# Pairing a minibinder with a strand of NADH:quinone oxidoreductase

The surface covered by this binder centers on an exposed beta strand, flanked by helices and short loops. It belongs to FMN dependent NADH:quinone oxidoreductase from Pseudomonadota. The binder, a 70-residue miniprotein, lays one of its own strands alongside, joining the two backbones with hydrogen bonds.

Target sequence: MKILHLDSSINHEFSVTRQLSAEIVRQLVATGQEHQLTYRDLVKDEISHLTGEIASGFRPVSGWPIAKARLASEQQVSDALVSEFLESEVIVLGAPMYNFSVSSQLKAWMDRIAQPGKTFSYTPTGPVGLAGGKKVIIASARGGFYAGTGLEDMDFQEQFLRKFLGFLGISCVEFIRAEGVSKGEDVKHREISRALSLIPQAITAISAAGE

Starting binder: GELVDVRVRLPDETIEVRVPAVRPPDPSRRHYRFLRVRSSDGALYLIEVEYTLEPDGTVSASGTAELLAR

Folding the sequences together gives this model.
């Protein structure tokens, strides 16, 4: 199985999503005969913000001579990210909430992989995703509580991720969520333990959705 | 693809695993291959092969093992 593992937490040693995503990968690779995995740390090895010059490279337009060498380097980065994404069958994504949404570093990755003609296509009846059949498990964490609390409308992180992946044609998305990680050590450890206990079920769900 | 042999130390023996040659595109990008192997005494191990691009441009592959079941 071809796995892409992404981490996007600005915290390293004490990151809840890094802990959860690592355990998801460990359990996933312990099943089946053989896997290959590509790991990318989106914080340690940051992707440049999308610029107008970089975005122009996503379209079939003549190159601009002044920025040609720098644009070619960024185009190689964009091409590598898209190829890596498209070759994967399963994605394990560490996605902490920052300011109600995804981290800046994760957003930079999202901006590079959403490309017309590569990961989605325009059709006469609207856009269609080209990354169908992929399965995603998201290690999600937040400082407060949102799910089941009446604050779900403030959760632009999980809703955005689901909509973004759905736009690319990915409908199999499982969340492993820890909430309240800023509400004291007892709450944090309880939430991590609960999230860890749900990992086998999420792995089973993505394996069954292959059909 | 091209294959390489990687030596992996288990508690009671050293094994060789044959895996595809992989060149990471840069030193910051990590590539792994995972496979399950039974030792001579029947214990099941998860083998992790890590591919590393060294600063001098050479590629190394190293293997570690985690016991899954006896």
């Amino acid at each position: 199985m071809k796995i892409l593992h992404l981490d996007s937490s600005i915290n390293h040693e004490f990151s809840v999503t890094r802990q959860l995503s690592a355990e998801i990968v460990r359990q996933l690779v312990a099943t089946g005969q053989e896997h290959q995995l590509t790991y990318r740390d989106l914080v340690k090895d940051e992707i440049s913000h999308l610029t107008g010059e970089i975005a122009s490279g996503f379209r079939p337009v003549s190159g601009w001579p002044i920025a040609k060498a720098r644009l070619a380097s960024e185009q190689q980065v964009s091409d590598a990210l898209v190829s890596e994404f498209l070759e994967s069958e399963v994605i394990v994504l560490g996605a902490p909430m920052y300011n109600f949404s995804v981290s800046s570093q994760l957003k930079a990755w999202m901006d590079r992989i959403a490309q017309p003609g590569k990961t989605f296509s325009y059709t006469p009846t609207g856009p269609v995703g080209l990354a169908g059949g992929k399965k995603v498990i998201i290690a999600s964490a937040r400082g407060g509580f949102y799910a089941g609390t009446g604050l779900e409308d403030m959760d632009f992180q999980e809703q955005f991720l689901r909509k973004f992946l759905g736009f690319l044609g990915i409908s199999c998305v499982e969340f492993i969520r820890a909430e309240g990680v800023s509400k004291g050590e007892d709450v944090k450890h309880r939430e991590i333990s609960r999230a860890l206990s749900l990992i086998p079920q999420a792995i089973t769900a993505i394996s069954a959705a292959g059909e | 693809g091209e294959l390489v042999d990687v030596r992996v130390r288990l508690p009671d023996e050293t094994i060789e695993v044959r895996v595809p040659a992989v060149r990471p595109p840069d030193p910051s990008r990590r590539h792994y291959r995972f496979l399950r192997v039974r030792s001579s005494d029947g214990a099941l191990y998860l083998i992790e092969v890590e591919y590393t691009l060294e600063p001098d441009g050479t590629v190394s592959a190293s293997g570690t093992a985690e016991l899954l079941a006896r």

All structures and outcomes here are computed rather than measured, so each statement about binding is a prediction from a modeled interface. Every trial mutates the baseline, meaning the best binder so far, and is compared with it.

## The paired strands and the adjoining loop

Trial 1 changes tyrosine 32 to phenylalanine and phenylalanine 34 to tyrosine, and predicted affinity increases. Before and after, binder position 32 rests against the target's Leu37 and pairs with its backbone. Position 34 likewise keeps its place against the target's Val29, His35 and Leu37, with a backbone hydrogen bond to His35. In effect, a hydroxyl moves from one ring to the other. The contacts do not explain the gain, and neither mutation can be credited alone. Both enter the baseline.

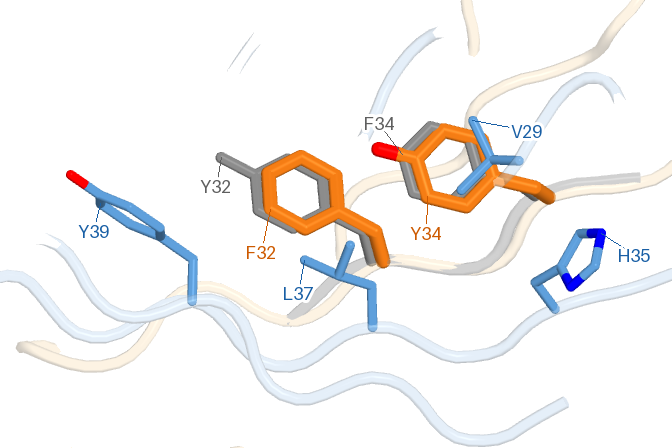
Tyrosine 32 to phenylalanine and phenylalanine 34 to tyrosine, with old side chains in gray, new ones in orange, and the target's Val29, His35, Leu37 and Tyr39 in blue. These views use one predicted model apiece and draw its polar contacts as dashes; the text goes by what most predictions agree on, which may be fewer bonds.

In trial 2, arginine 36 to histidine brings a large decrease in predicted affinity. The binder's Arg36 pairs with the backbone of the target's Gln33, while its side chain hydrogen bonds to the backbone of neighboring Gly32. The variant cannot be placed reliably on the target. Histidine is shorter and mostly neutral, so it may be unable to reach this loop as arginine does.

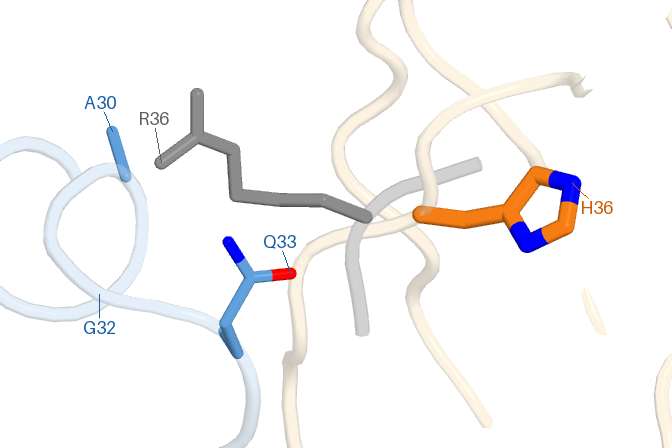
Arginine 36 to histidine, laid onto the baseline pose beside the target's Ala30, Gly32 and Gln33.

Trial 3 combines arginine 36 to glutamate with glutamate 66 to tyrosine, and predicted affinity decreases sharply. No dependable model of the complex emerges. A glutamate side chain cannot donate arginine's hydrogen bond to the target's Gly32, and tyrosine cannot replace the salt bridge from the binder's Glu66 to the target's Arg26. Either loss could be responsible.

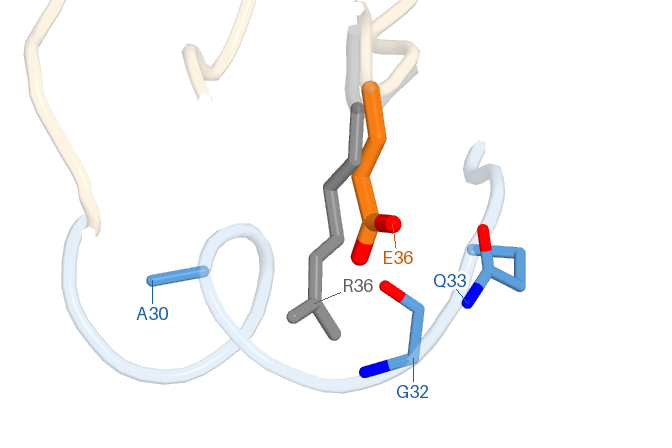
Arginine 36 to glutamate, overlaid on the baseline pose near the target's Ala30, Gly32 and Gln33.

Phenylalanine 32 to tryptophan, in trial 4, greatly decreases predicted affinity. The binder's Phe32 lies against the target's Leu37 in the middle of the paired strands, whereas the tryptophan variant has no clear placement. Its larger double ring may not fit while the backbones stay close enough to bond.

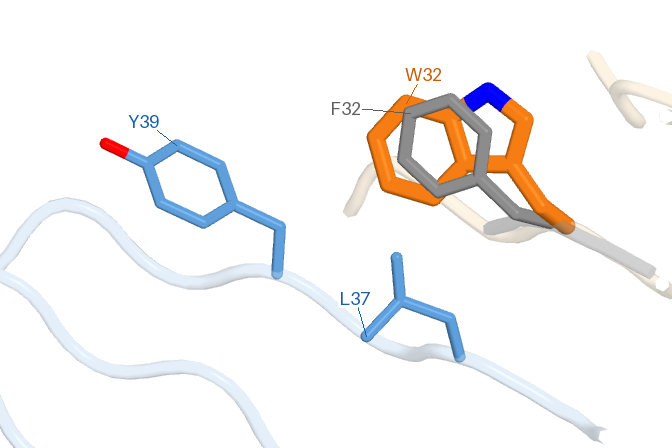
Phenylalanine 32 to tryptophan, with the target's Leu37 and Tyr39.

Trial 5 changes arginine 30 to aspartate and arginine 33 to threonine. Predicted affinity decreases steeply. In the baseline, Arg30 packs against the target's Tyr39 and pairs with its backbone, while the binder's Arg33 lies along the target's Glu34 and Gln36, forming a salt bridge with the glutamate. The variant's position is uncertain. Shorter side chains without positive charge would plausibly give up both packing and the salt bridge, but the effects cannot be separated.

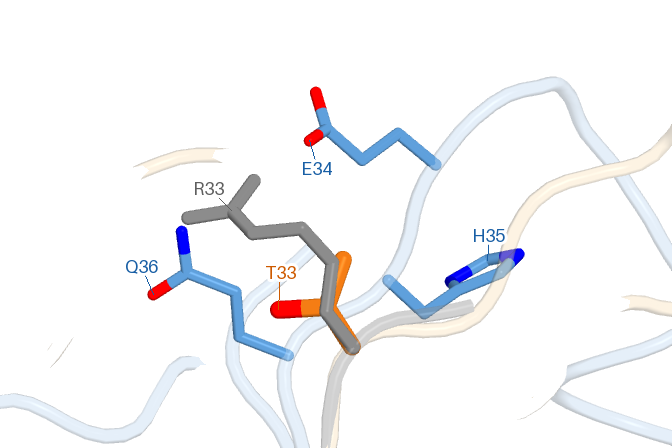
Arginine 33 to threonine, opposite the target's Glu34, His35 and Gln36.

## The strand and the flanking helix

With arginine 30 to proline and leucine 46 to glutamate, trial 6 shows a large decrease in predicted affinity. Proline lacks a backbone amide hydrogen and fits poorly in strands, which could disrupt pairing with the target's Tyr39. Glutamate puts a charge where the binder's Leu46 makes a nonpolar contact with Val29 on the target's helix. Without a trustworthy structure of the variant, both remain possible causes.

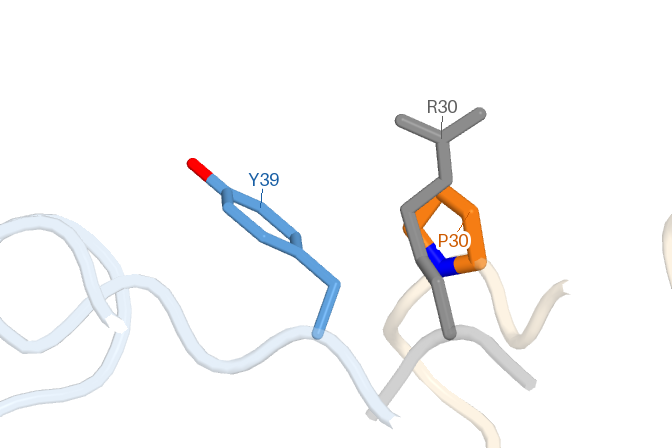
Arginine 30 to proline, laid onto the baseline pose next to the target's Tyr39.

Trial 7 mutates leucine 68 to phenylalanine, and predicted affinity decreases. The leucine only grazes Ala30 on the target's helix, while the phenylalanine settles against it. That fuller contact does not explain the decrease, but it shows that added packing need not improve a design. The baseline keeps Leu68.

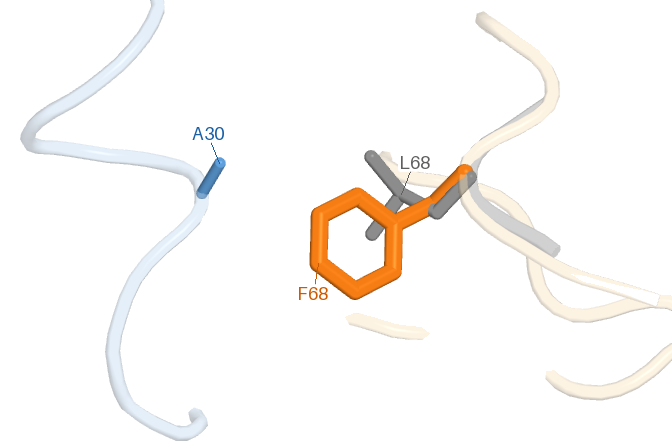
Leucine 68 to phenylalanine, beside the target's Ala30.

## Side chains along the pairing strand

Trial 8 pairs arginine 30 to glutamine with histidine 31 to asparagine, and the result is a decrease in predicted affinity. The binder's Gln30 preserves the backbone bond and packing with the target's Tyr39. Its Asn31, however, only brushes the target's Leu37 and Thr38, where histidine packs against Thr38 and hydrogen bonds to it. The visible change is at position 31, though either mutation may contribute.

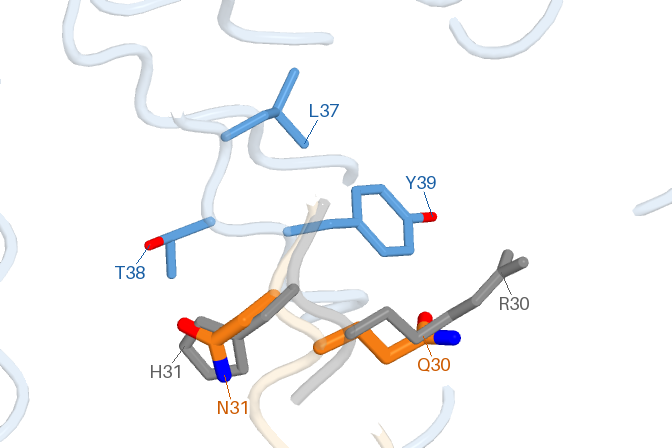
Arginine 30 to glutamine and histidine 31 to asparagine, across from the target's Leu37, Thr38 and Tyr39.

Histidine 31 to glycine, in trial 9, also decreases predicted affinity. The histidine's contacts with the target's Thr38 disappear, leaving a faint touch on nearby Leu37, and the binder's Arg33 stops packing against the target's Glu34. Glycine is very flexible and a poor strand former, so it may loosen this whole stretch.

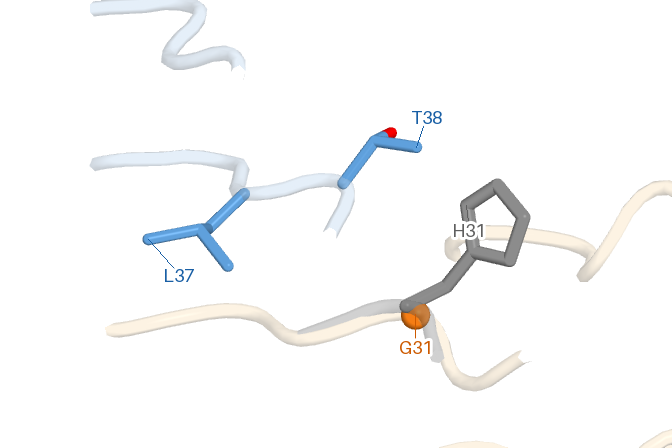
Histidine 31 to glycine, with the target's Leu37 and Thr38.

Trial 10 changes arginine 36 to threonine, and predicted affinity decreases greatly. The variant finds no convincing arrangement on the target. Threonine generally suits strands, but it is probably too short to reproduce arginine's hydrogen bond to the target's Gly32. Taken with histidine and glutamate, it suggests that this position needs a long hydrogen bond donor, perhaps a positively charged one.

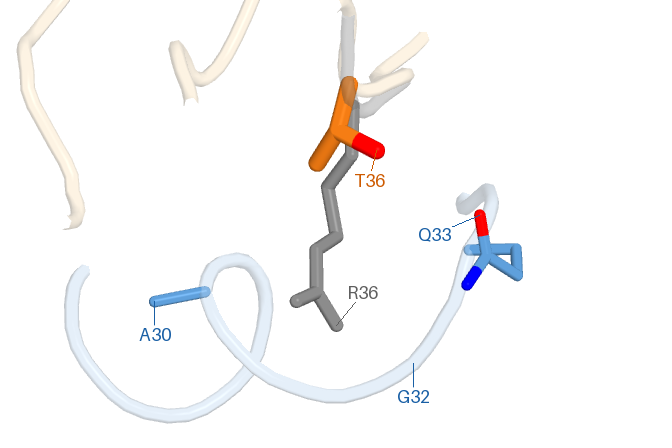
Arginine 36 to threonine, superimposed on the baseline pose by the target's Ala30, Gly32 and Gln33.

In trial 11, phenylalanine 32 to isoleucine causes a sharp decrease in predicted affinity. The ring that covers the target's Leu37 is gone, and the binder's placement becomes unreliable. Isoleucine is also hydrophobic, so that property alone appears insufficient. Since tryptophan fares badly too, the site seems to prefer a flat ring of moderate size.

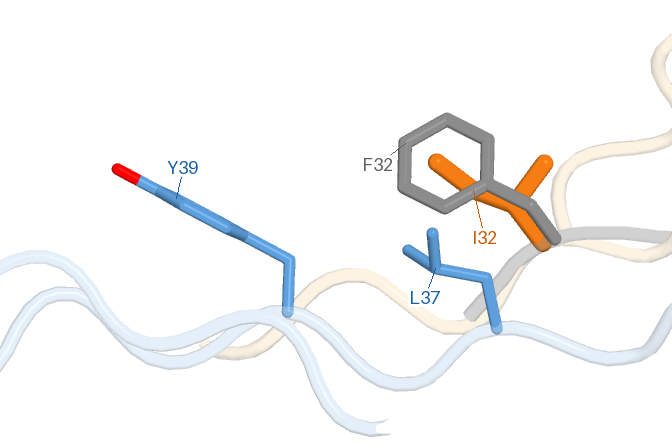
Phenylalanine 32 to isoleucine, near the target's Leu37 and Tyr39.

Trial 12, tyrosine 34 to valine, decreases predicted affinity by a wide margin. Valine retains the backbone bond to the target's His35 and the packing against its Val29 and Leu37, but no longer packs against His35. The binder's Arg33 also loses its packing with the target's Gln36. New contacts from the binder's His31 and Arg36, to the target's Gln36 and Ala30 respectively, do not compensate. An aromatic ring probably spans this patch in a way that valine cannot.

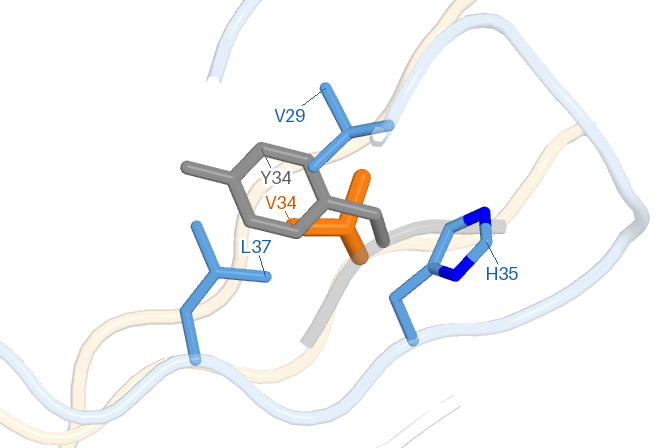
Tyrosine 34 to valine, among the target's Val29, His35 and Leu37.

Trial 13 mutates histidine 31 to valine, and predicted affinity increases greatly. Valine gives up histidine's hydrogen bond and packing with the target's Thr38, and only skims that residue and the adjacent Gln36 and Leu37. Meanwhile, the binder's Arg29 switches its salt bridge from the target's Glu84 to Asp45, and the binder's Arg33 ceases to pack against the target's Glu34.

These contacts do not readily account for the gain. One plausible reason is that valine, branched close to the backbone, favors the extended shape needed for pairing. That would also fit the results with glycine and asparagine, both poor strand formers. Val31 joins the baseline.

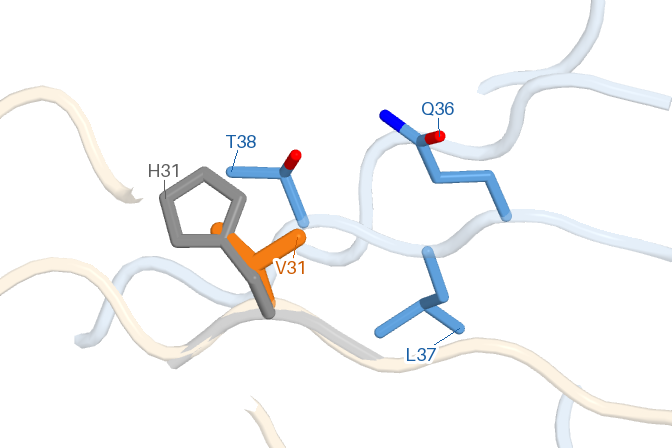
Histidine 31 to valine, facing the target's Gln36, Leu37 and Thr38.

## The binder's loop and the start of its strand

Arginine 29 to alanine, in trial 14, increases predicted affinity. The binder's Arg29 forms a salt bridge with the target's Asp45, but it also presses against the target's Arg40, bringing positive charges together. Alanine makes only glancing contact with the target's Thr38, Tyr39 and Arg40.

Other loop residues now engage. The binder's Asp26 forms a salt bridge with the target's Arg40, and the binder's Ser28 hydrogen bonds to that arginine and rests against the target's Asp45. Relief of repulsion and these new contacts probably outweigh the lost bridge, along with a lost contact between the binder's Leu46 and the target's Ala30. Ala29 is carried forward.

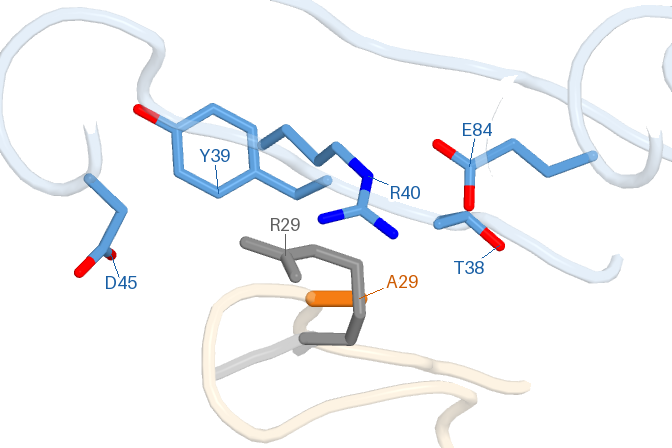
Arginine 29 to alanine, with the target's Thr38, Tyr39, Arg40, Asp45 and Glu84.

Trial 15 changes arginine 30 to asparagine, and a large decrease in predicted affinity follows. Arginine supplies packing and backbone pairing at the target's Tyr39, while the variant yields no credible complex. Asparagine may be too short to lie along the ring, or too poorly suited to a strand. Consistent with this, the earlier variant with the longer glutamine keeps those contacts, while those with aspartate or proline cannot be placed, although each carries a second mutation.

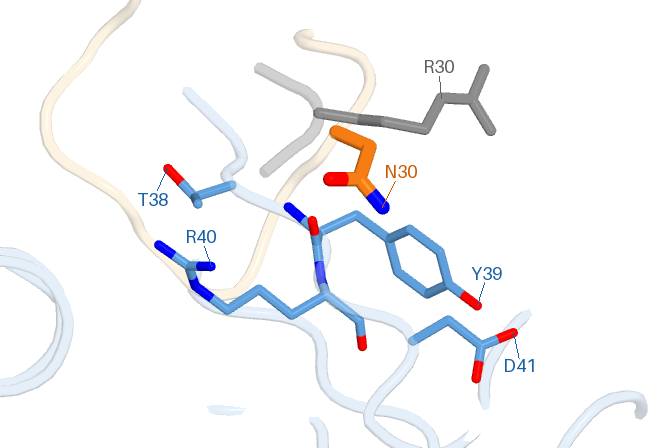
Arginine 30 to asparagine, laid onto the baseline pose alongside the target's Thr38, Tyr39, Arg40 and Asp41.

In trial 16, valine 22 to serine leaves predicted affinity essentially unchanged. The binder's Val22 reaches from a loop to touch the target's Gln36, and serine makes no lasting contact in its place. This bit of packing seems to contribute little. The baseline keeps valine.

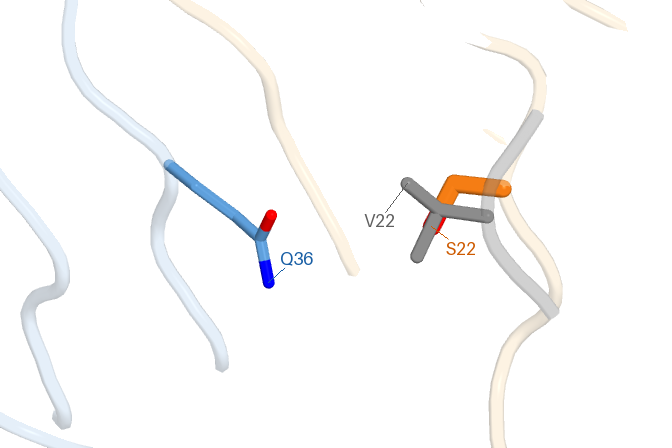
Valine 22 to serine, near the target's Gln36.

## The whole interface

The best design overall is the one from trial 14, with a predicted affinity far above that of the start. It carries arginine 29 to alanine, histidine 31 to valine, tyrosine 32 to phenylalanine and phenylalanine 34 to tyrosine.

Final binder: GELVDVRVRLPDETIEVRVPAVRPPDPSARVFRYLRVRSSDGALYLIEVEYTLEPDGTVSASGTAELLAR

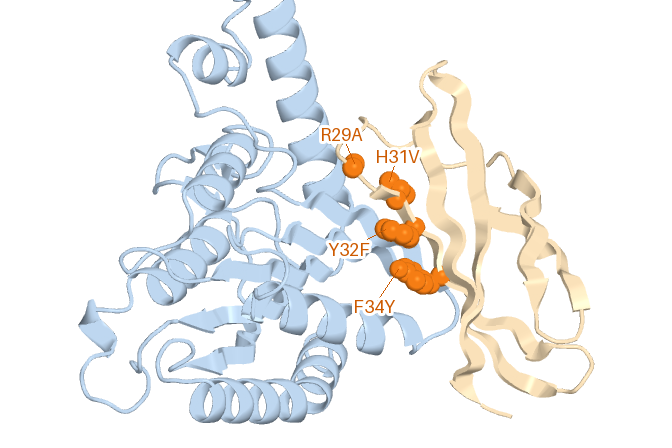
The final complex, with the target in pale blue, the binder in pale orange, and side chains that differ from the start as orange spheres.

The predictions favor a binder whose positions 30, 32, 34 and 36 pair with the backbones of the target's Tyr39, Leu37, His35 and Gln33. Each has its own preference: a long side chain such as arginine at 30, a phenylalanine-sized ring at 32, an aromatic ring at 34, and arginine at 36. At binder position 31, a strand-forming valine appears more useful than a side chain hydrogen bond.

Around this core, the predictions favor a small, neutral residue at binder position 29, with Asp26 and Ser28 free to meet the target's Arg40. The binder's Arg33 complements the target's Glu34, and its Leu46 covers the target's Val29, though neither is tested alone. The choices to avoid are a positive charge beside the target's Arg40 and, on the binder, poor strand formers at 30 and 31, shorter side chains at 36, an oversized ring at 32, extra bulk at 68, and branched aliphatic replacements for the rings at 32 and 34.